A tryptophan on a helix of the target, a putative endonuclease from Bacteroidota, marked a binding site that also took in a nearby arginine and a hydrophobic patch edged with charges. The binder was a three-helix miniprotein of 76 residues.

Target sequence: MYKTKGTHNYYIYILTNKNKTVLYIGVTNSLKERLYWHQNPDPVTRHFTHKYSCCHLIYYEDFKDIDEAIKREKQLKGWRREKKEILINEFNPEWKFLNNEI

Starting binder: QSLSEKIEEIIEEVEYNAYGGPSEDESDEEARDRLELQDRADRRGFEAHLNGEDPSAAALAQAREAAAEILARRAQ

In silico complex, binder last:
């Protein structure tokens, strides 16, 4: 249950493809490490994600509590695309790919 | 069902939930287990990449170790 002192941040994040037609929601304790795997197909997980080439980061939120991140992940995954777009538009109105800014 | 088969089932569960499977059936405990396994495998694979090692092999080995720990906790 308890995390040791050190890196506490958890992120929910949203990725999209080049044409911005697909939205992928995930959670991680390191955006850099997680994005590596989205950009470099992992043989273990390739079968489930190979047709979703979502590697462009367009949104993230940080949390210190893993349970809050999990609750937010479940919430966002339950939203229709329109509601996710409102959230993204407020944070990143140009839908820029943020991969190099983290 | 063998221990090895149970470990692989946990890894498949984590992959399915991480990459777009239905998350509404996942309990909070299962979600914490998923993120623990994902974070550990990601870290180990990324370290292997930086060291010029096989990142997929390293990540998989770490995922199996994490899955075994999860399985042991669930059995208690």
């Amino acid at each position: 249950m308890y995390k040791t002192k050190g890196t506490h941040n958890y992120y929910i994040y949203i990725l999209t493809n080049k044409n911005k037609t697909v939205l992928y929601i995930g959670v991680t304790n390191s955006l850099k490490e997680r994005l590596y795997w989205h950009q470099n197909p992992d043989p273990v997980t390739r079968h489930f994600t190979h047709k979703y080439s979502c590697c462009h980061l367009i949104y993230y939120e940080d949390f210190k509590d893993i349970d809050e991140a999990i609750k937010r992940e479940k919430q966002l995954k339950g939203w229709r695309r329109e509601k996710k777009e409102i959230l993204i538009n407020e944070f990143n109105p140009e839908w820029k790919f943020l991969n190099n800014e983290i | 069902q063998s221990l090895s088969e149970k470990i692989e089932e946990i890894i498949e569960e984590v992959e399915y939930n991480a990459y777009g499977g239905p998350s509404e059936d996942e309990s909070d405990e299962e979600a914490r287990d998923r993120l623990e396994l994902q974070d550990r495998a990601d870290r180990r694979g990324f370290e292997a990449h930086l060291n010029g090692e096989d990142p997929s092999a390293a990540a998989l080995a770490q995922a199996r170790e994490a899955a075994a720990e999860i399985l042991a906790r669930r059995a208690q």

At the start, binder Asp42, Pro55 and Ala59 lay against target Trp37, and the binder's second helix ran past target Arg34 and the patch of target Val27, Ile66 and Ile70. Each mutant was compared with the template, the best design up to that point. All structures and binding effects were computed, and none was tested experimentally. Residues belong to the binder unless assigned to the target.

Mutating Asp28 to Leu and Asp39 to Asn, both in the second helix, raised predicted affinity. Position 28 exchanged a salt bridge to target Lys74 for packing against target Asp67 and Ile70, while Glu26 took over that bridge. Asn39 kept a hydrogen bond to the backbone of target Asn29. Better hydrophobic cover may have helped, and both mutations entered the template.

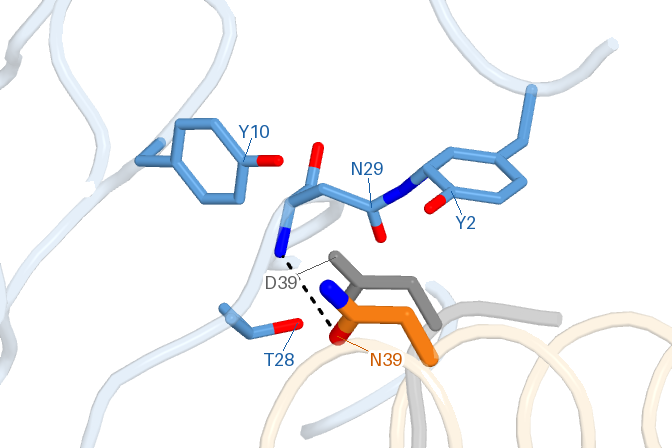
Asp39 to Asn, with the old side chain gray, the new one orange, and target Tyr2, Tyr10, Thr28 and Asn29 blue. Throughout, dashed lines are the polar contacts of just the one model drawn; the description keeps to bonds found in a majority of the models.

Arg43 to Asp with Arg64 to Gln scored far below the template. A salt bridge from the second helix to target Glu33 became a presumably repulsive pairing of acids, and Tyr19 lost its hydrogen bond to target Arg34. Position 64, in the third helix, made no lasting contact in either form.

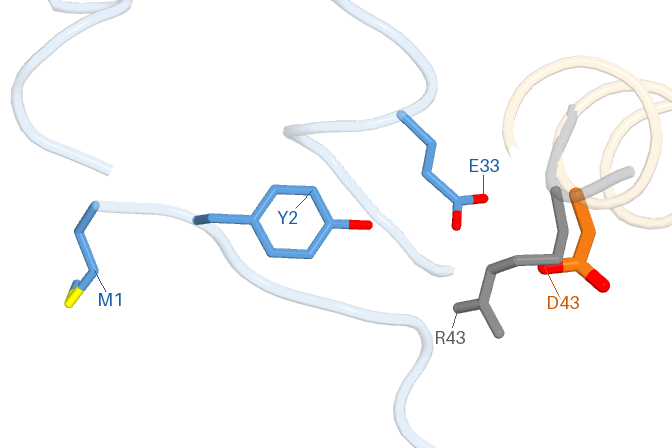
Arg43 to Asp beside target Met1, Tyr2 and Glu33.

The modelled interaction became much weaker with Ala18 to Tyr and Arg34 to Tyr. In the first helix, Tyr18 reached target Arg34 and Phe48, while Tyr19 lost its bond to that arginine, suggesting competition between the rings. Tyr34 offered nothing in place of the former salt bridge to target Glu73.

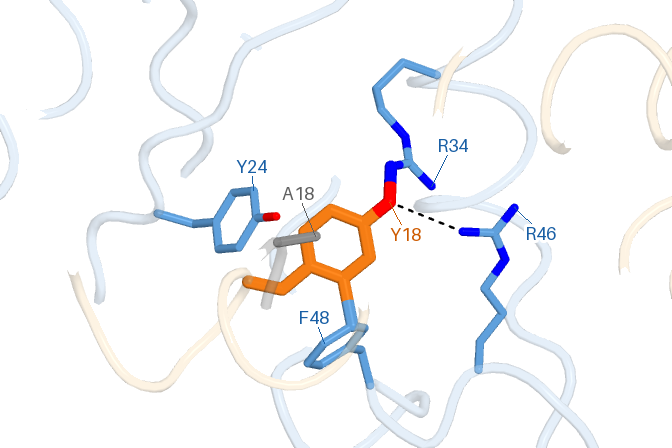
Ala18 to Tyr among target Tyr24, Arg34, Arg46 and Phe48.

A mutant combining Pro22 to Lys and Asn39 to Thr underperformed in silico. The loop proline had rested on target Glu73 and Lys77, whereas the more flexible lysine found no stable partner. Thr39 still touched target Asn29 but lacked the hydrogen bond, and Leu35 came away from target Ile70.

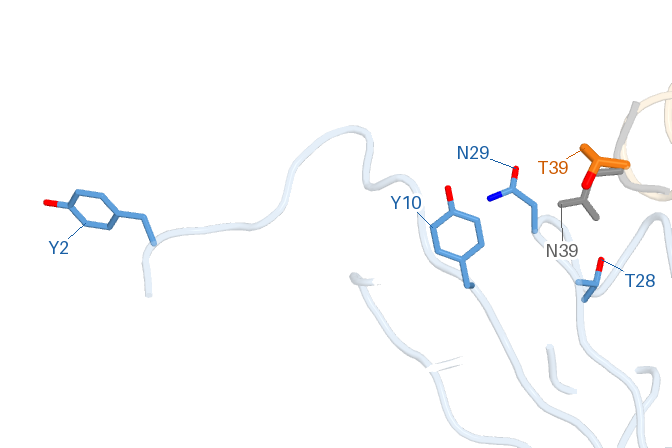
Asn39 to Thr near target Tyr10, Thr28 and Asn29.

With Pro22 to Gln, Arg32 to Glu and Leu60 to Phe, predicted affinity fell sharply. The binder could not be placed reliably, so no new contacts could be interpreted. Arg32 had lain against target Ile66 and paired with target Asp67, which a glutamate might repel.

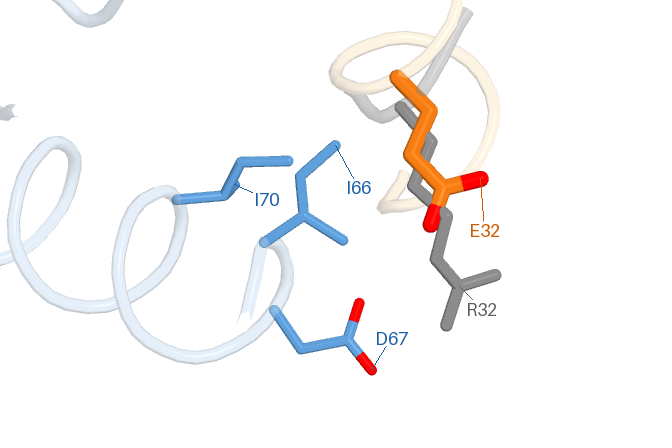
Arg32 to Glu with target Ile66, Asp67 and Ile70.

Arg32 to Glu, this time paired with Asp42 to Thr, scored far below the template. The binder adopted a different orientation, leaving Glu32 grazing target Val22. Thr42 met target Val27 and hydrogen-bonded to target Arg34, where the aspartate had formed a salt bridge and also engaged target Trp37. Removing charge pairs at separate points along the second helix may have unseated it.

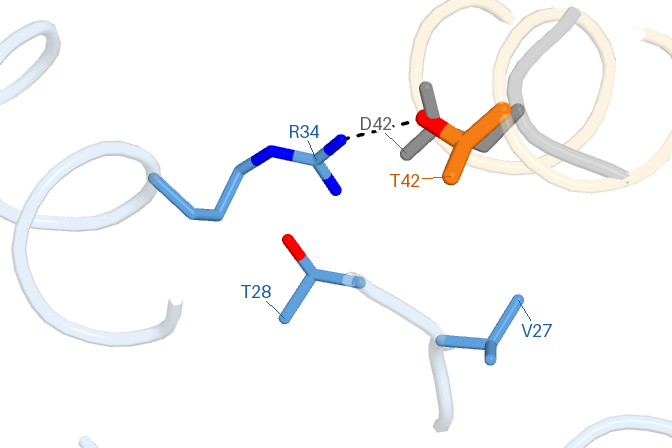
Asp42 to Thr near target Val27, Thr28 and Arg34, with the old binder overlaid on the new pose.

The combination of Asn17 to Ile, Glu26 to Asn and Leu37 to Met greatly weakened the modelled interaction. Neutral Asn26 could not keep the loop's salt bridge to target Lys74, and neither new hydrophobic side chain settled on the target. The binder shifted, separating Tyr19 from target Tyr24 and Arg34.

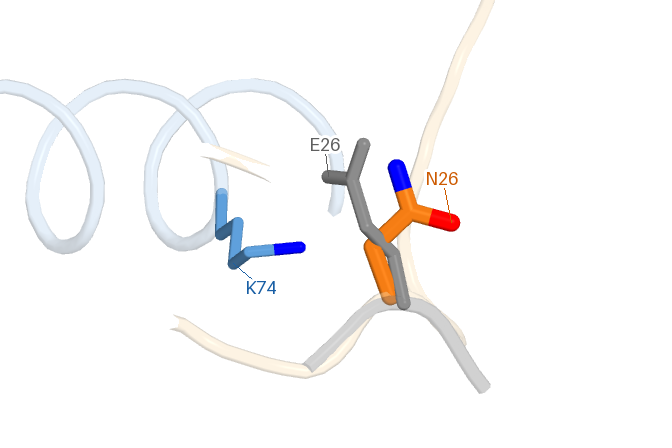
Glu26 to Asn beside target Lys74.

Predicted affinity dropped steeply for Glu26 to Lys with Ser56 to Met. Lys26 held target Lys74 only through a backbone hydrogen bond. In the third helix, the small serine had hydrogen-bonded to target Asp42, whereas methionine merely brushed target Trp37. The binder again moved, and Tyr19 lost the same partners.

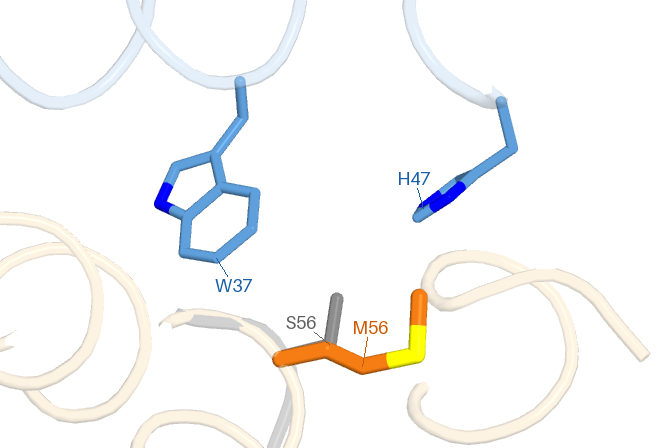
Ser56 to Met near target Trp37 and His47, with the old binder overlaid on the new pose.

Glu8 to Trp with Ala31 to Glu underperformed by a wide margin in silico. Trp8, in the first helix, scarcely reached target Val44. Glu31 stayed on target Ile70 and bridged to target Lys74 in place of Glu26, but also approached target Glu73. That like charge plausibly made the spot better suited to alanine.

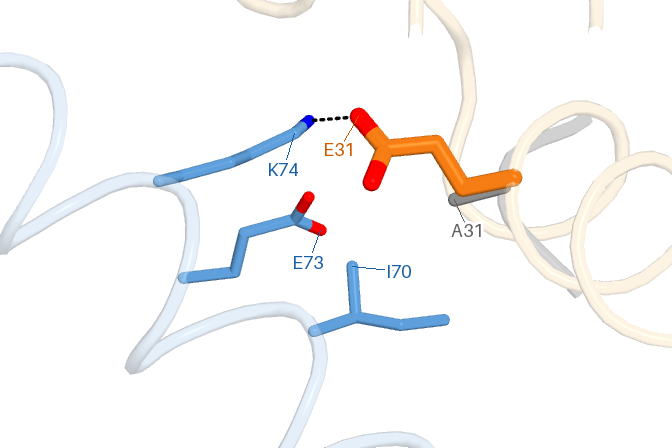
Ala31 to Glu among target Ile70, Glu73 and Lys74.

The mutant carrying Tyr19 to Glu, Arg43 to Glu and Pro55 to Thr scored below the template. Tyr19 had nestled among target Tyr24, Phe48 and Thr49 while bonding to target Arg34; glutamate touched only target Lys51. Glu43 left target Glu33 for a salt bridge to target Lys5, and Thr55 kept little of the proline's contact with target Trp37. Any of these losses could have contributed.

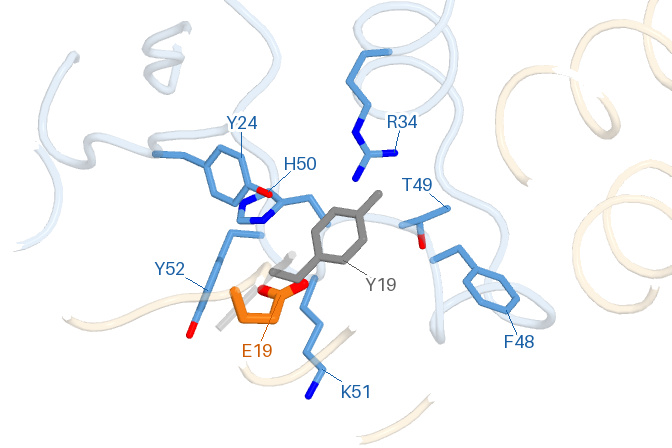
Tyr19 to Glu with target Tyr24, Arg34, Phe48, Thr49 and Lys51.

Changing Glu15 to Gly and Arg43 to His strengthened the modelled interaction. His43 remained against target Glu33, with a hydrogen bond replacing the salt bridge. Position 15, in the first helix, only skimmed the loop around target His47 before and after. These contacts did not clearly explain the gain. The mutant became the template.

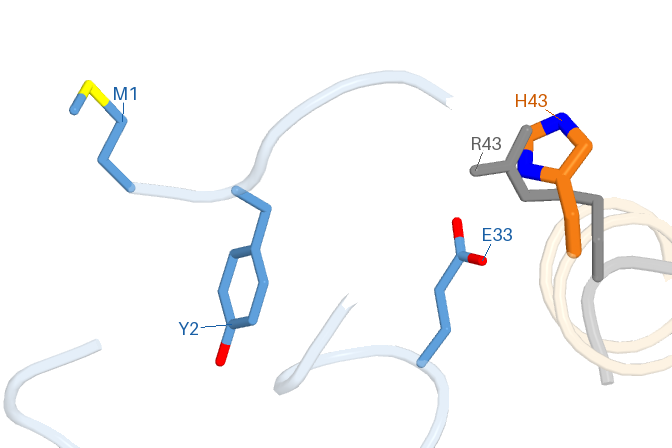
Arg43 to His beside target Met1, Tyr2 and Glu33.

Glu26 to Leu with Phe46 to Ile lowered predicted affinity. Leu26 kept the backbone hydrogen bond to target Lys74 but not the salt bridge. Late in the second helix, Ile46 touched target Glu33 and Tyr36 without reaching target Lys32, and His49 lost its hydrogen bond to target Tyr36. A flat ring may have suited this surface better than a branched chain.

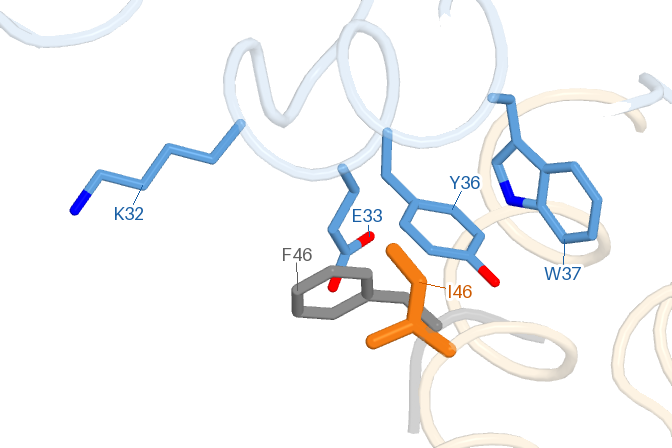
Phe46 to Ile against target Lys32, Glu33, Tyr36 and Trp37.

Ala18 to Ser with Leu28 to Tyr scored about level with the template, which was retained. The larger Tyr28 added target Lys71 and Lys74 to the leucine's contacts. However, position 18 lost its backbone bond to target Tyr24 and Glu26 lost its salt bridge, so gains and losses may have cancelled.

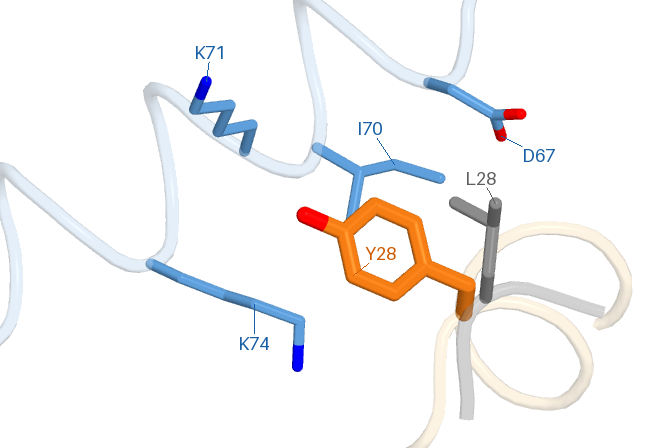
Leu28 to Tyr with target Asp67, Ile70, Lys71 and Lys74.

The modelled interaction weakened on changing Tyr16 to Trp and Asp42 to Asn. Trp16 gave the first helix new contacts with target Arg34 and Trp37. Asn42 stayed on that tryptophan but, being uncharged, lost the salt bridge to target Arg34. The binder shifted, and Gln38 lost its bond to the backbone of target Val27. As with Thr42, the missing charge was a plausible cause, though not an isolated one.

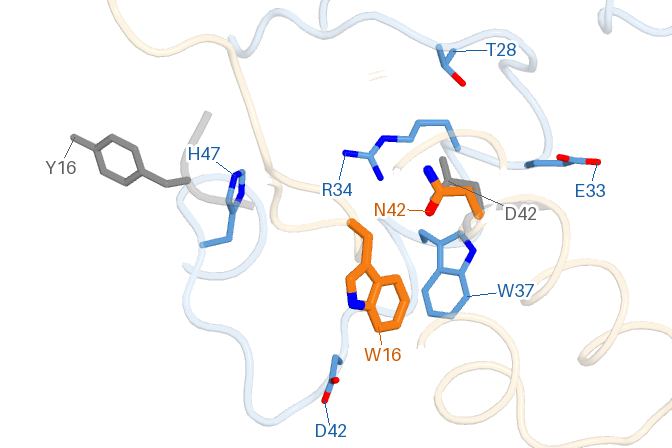
Asp42 to Asn and Tyr16 to Trp around target Glu33, Arg34, Trp37 and His47.

Gln38 to Ala with Arg40 to Tyr, midway along the second helix, underperformed in silico. The glutamine had hydrogen-bonded to both target Arg34 and the backbone of target Val27, which alanine's methyl group could not do. Position 40 stayed out of the interface, and new contacts from Glu36 to target Tyr10 and Ile66 apparently did not compensate.

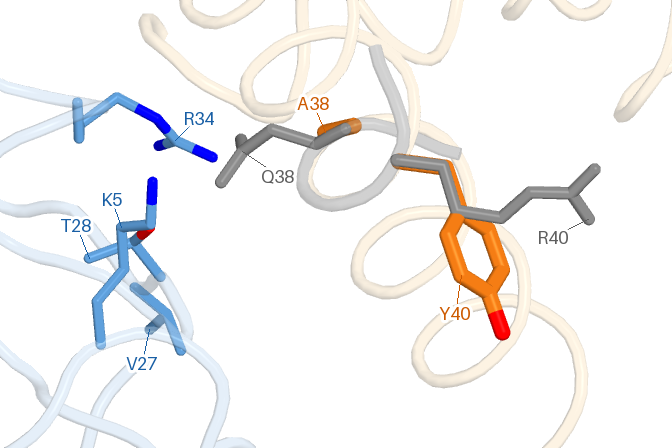
Gln38 to Ala and Arg40 to Tyr with target Lys5, Val27, Thr28 and Arg34.

Val14 to Ile with the reversion of His43 to Arg left predicted affinity essentially unchanged, and neither was kept. Ile14 made no persistent contact, while Arg43 restored the salt bridge to target Glu33. That acid seemed to accept either partner, which cautioned against crediting histidine alone for the earlier gain.

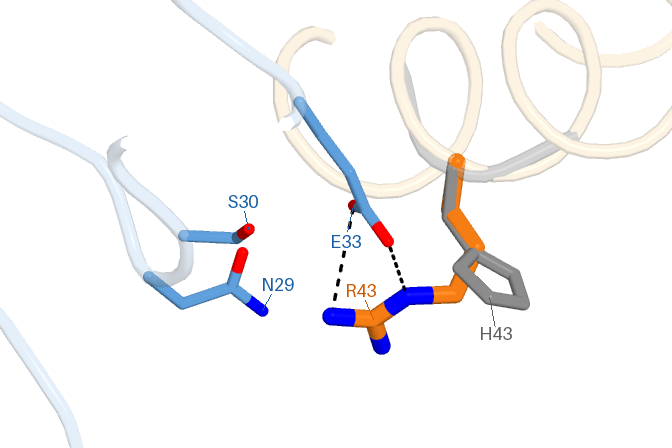
His43 to Arg near target Asn29, Ser30 and Glu33.

Together, Leu35 to Ile, Phe46 to Tyr and Ala66 to Val outperformed the template in silico and were carried forward. Ile35 kept the patch of target Val27, Ile66 and Ile70 and added target Tyr10, while Arg32 regained target Ile66. Tyr46 held a ring against target Glu33 and Tyr36 but left target Lys32, and Val66 lay outside the interface. A closer hydrophobic fit was possible, although the mutations' shares could not be separated.

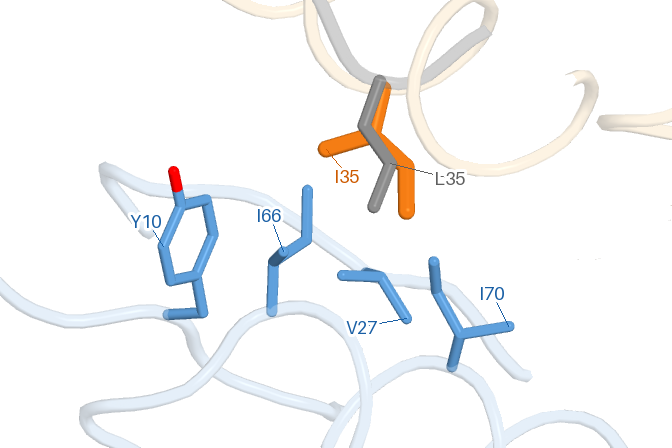
Leu35 to Ile among target Tyr10, Val27, Ile66 and Ile70.

Ser23 to Gln with Asn39 to Lys made little difference to the modelled interaction, so the template stood. Gln23 gave a previously unengaged loop position a hydrogen bond to target Lys77. Lys39 lay on target Asn29 without bonding to its backbone, suggesting that this bond was dispensable or its loss offset.

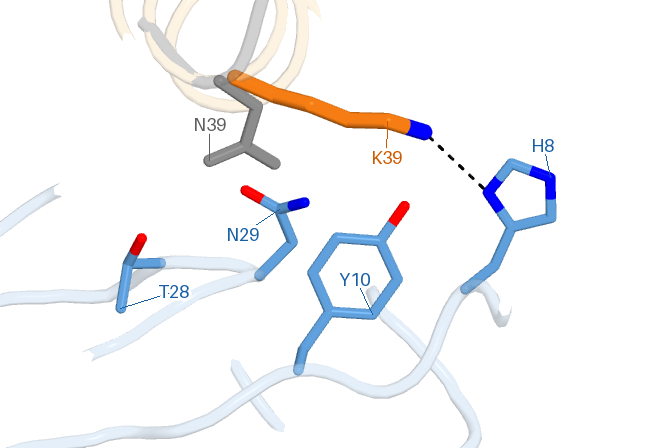
Asn39 to Lys near target His8, Tyr10, Thr28 and Asn29.

The best design therefore carried Glu15 to Gly, Asp28 to Leu, Leu35 to Ile, Asp39 to Asn, Arg43 to His, Phe46 to Tyr and Ala66 to Val. Its predicted affinity was far above that of the starting binder, and its interface was modelled with confidence.

Final binder: QSLSEKIEEIIEEVGYNAYGGPSEDESLEEARDRIELQNRADHRGYEAHLNGEDPSAAALAQAREVAAEILARRAQ

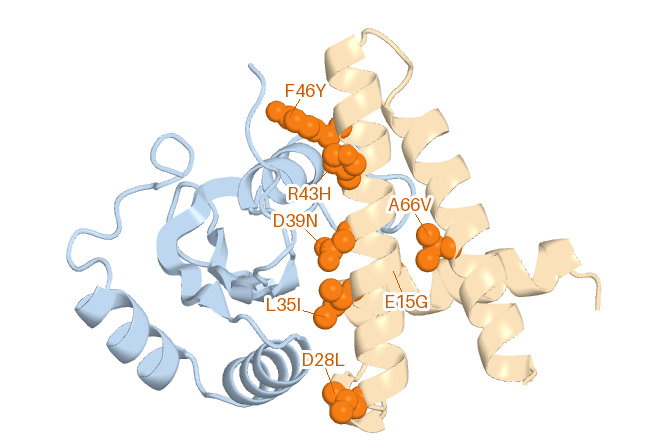
The final complex, with the target pale blue, the binder pale orange and the side chains that differ from the start as orange spheres.

Although mutations always came in combination, the predictions favored a consistent pattern. Toward the target's hydrophobic patch, the second helix did best with a sizeable nonpolar or aromatic residue at 28, a small one at 31 and a branched aliphatic one at 35, flanked by Arg32 and Arg34 opposite target Asp67 and Glu73. Target Arg34 was best met by an acid at 42, a hydrogen-bonding glutamine at 38 and a well-packed tyrosine at 19. Around target Glu33, Tyr36 and Trp37, the models preferred histidine or arginine at 43, an aromatic ring at 46, and compact Pro55 and Ser56. They disfavored mutants that put acids at 31, 32 or 43, placed a bulky ring at 18, or replaced Pro22 or Glu26 in the loop.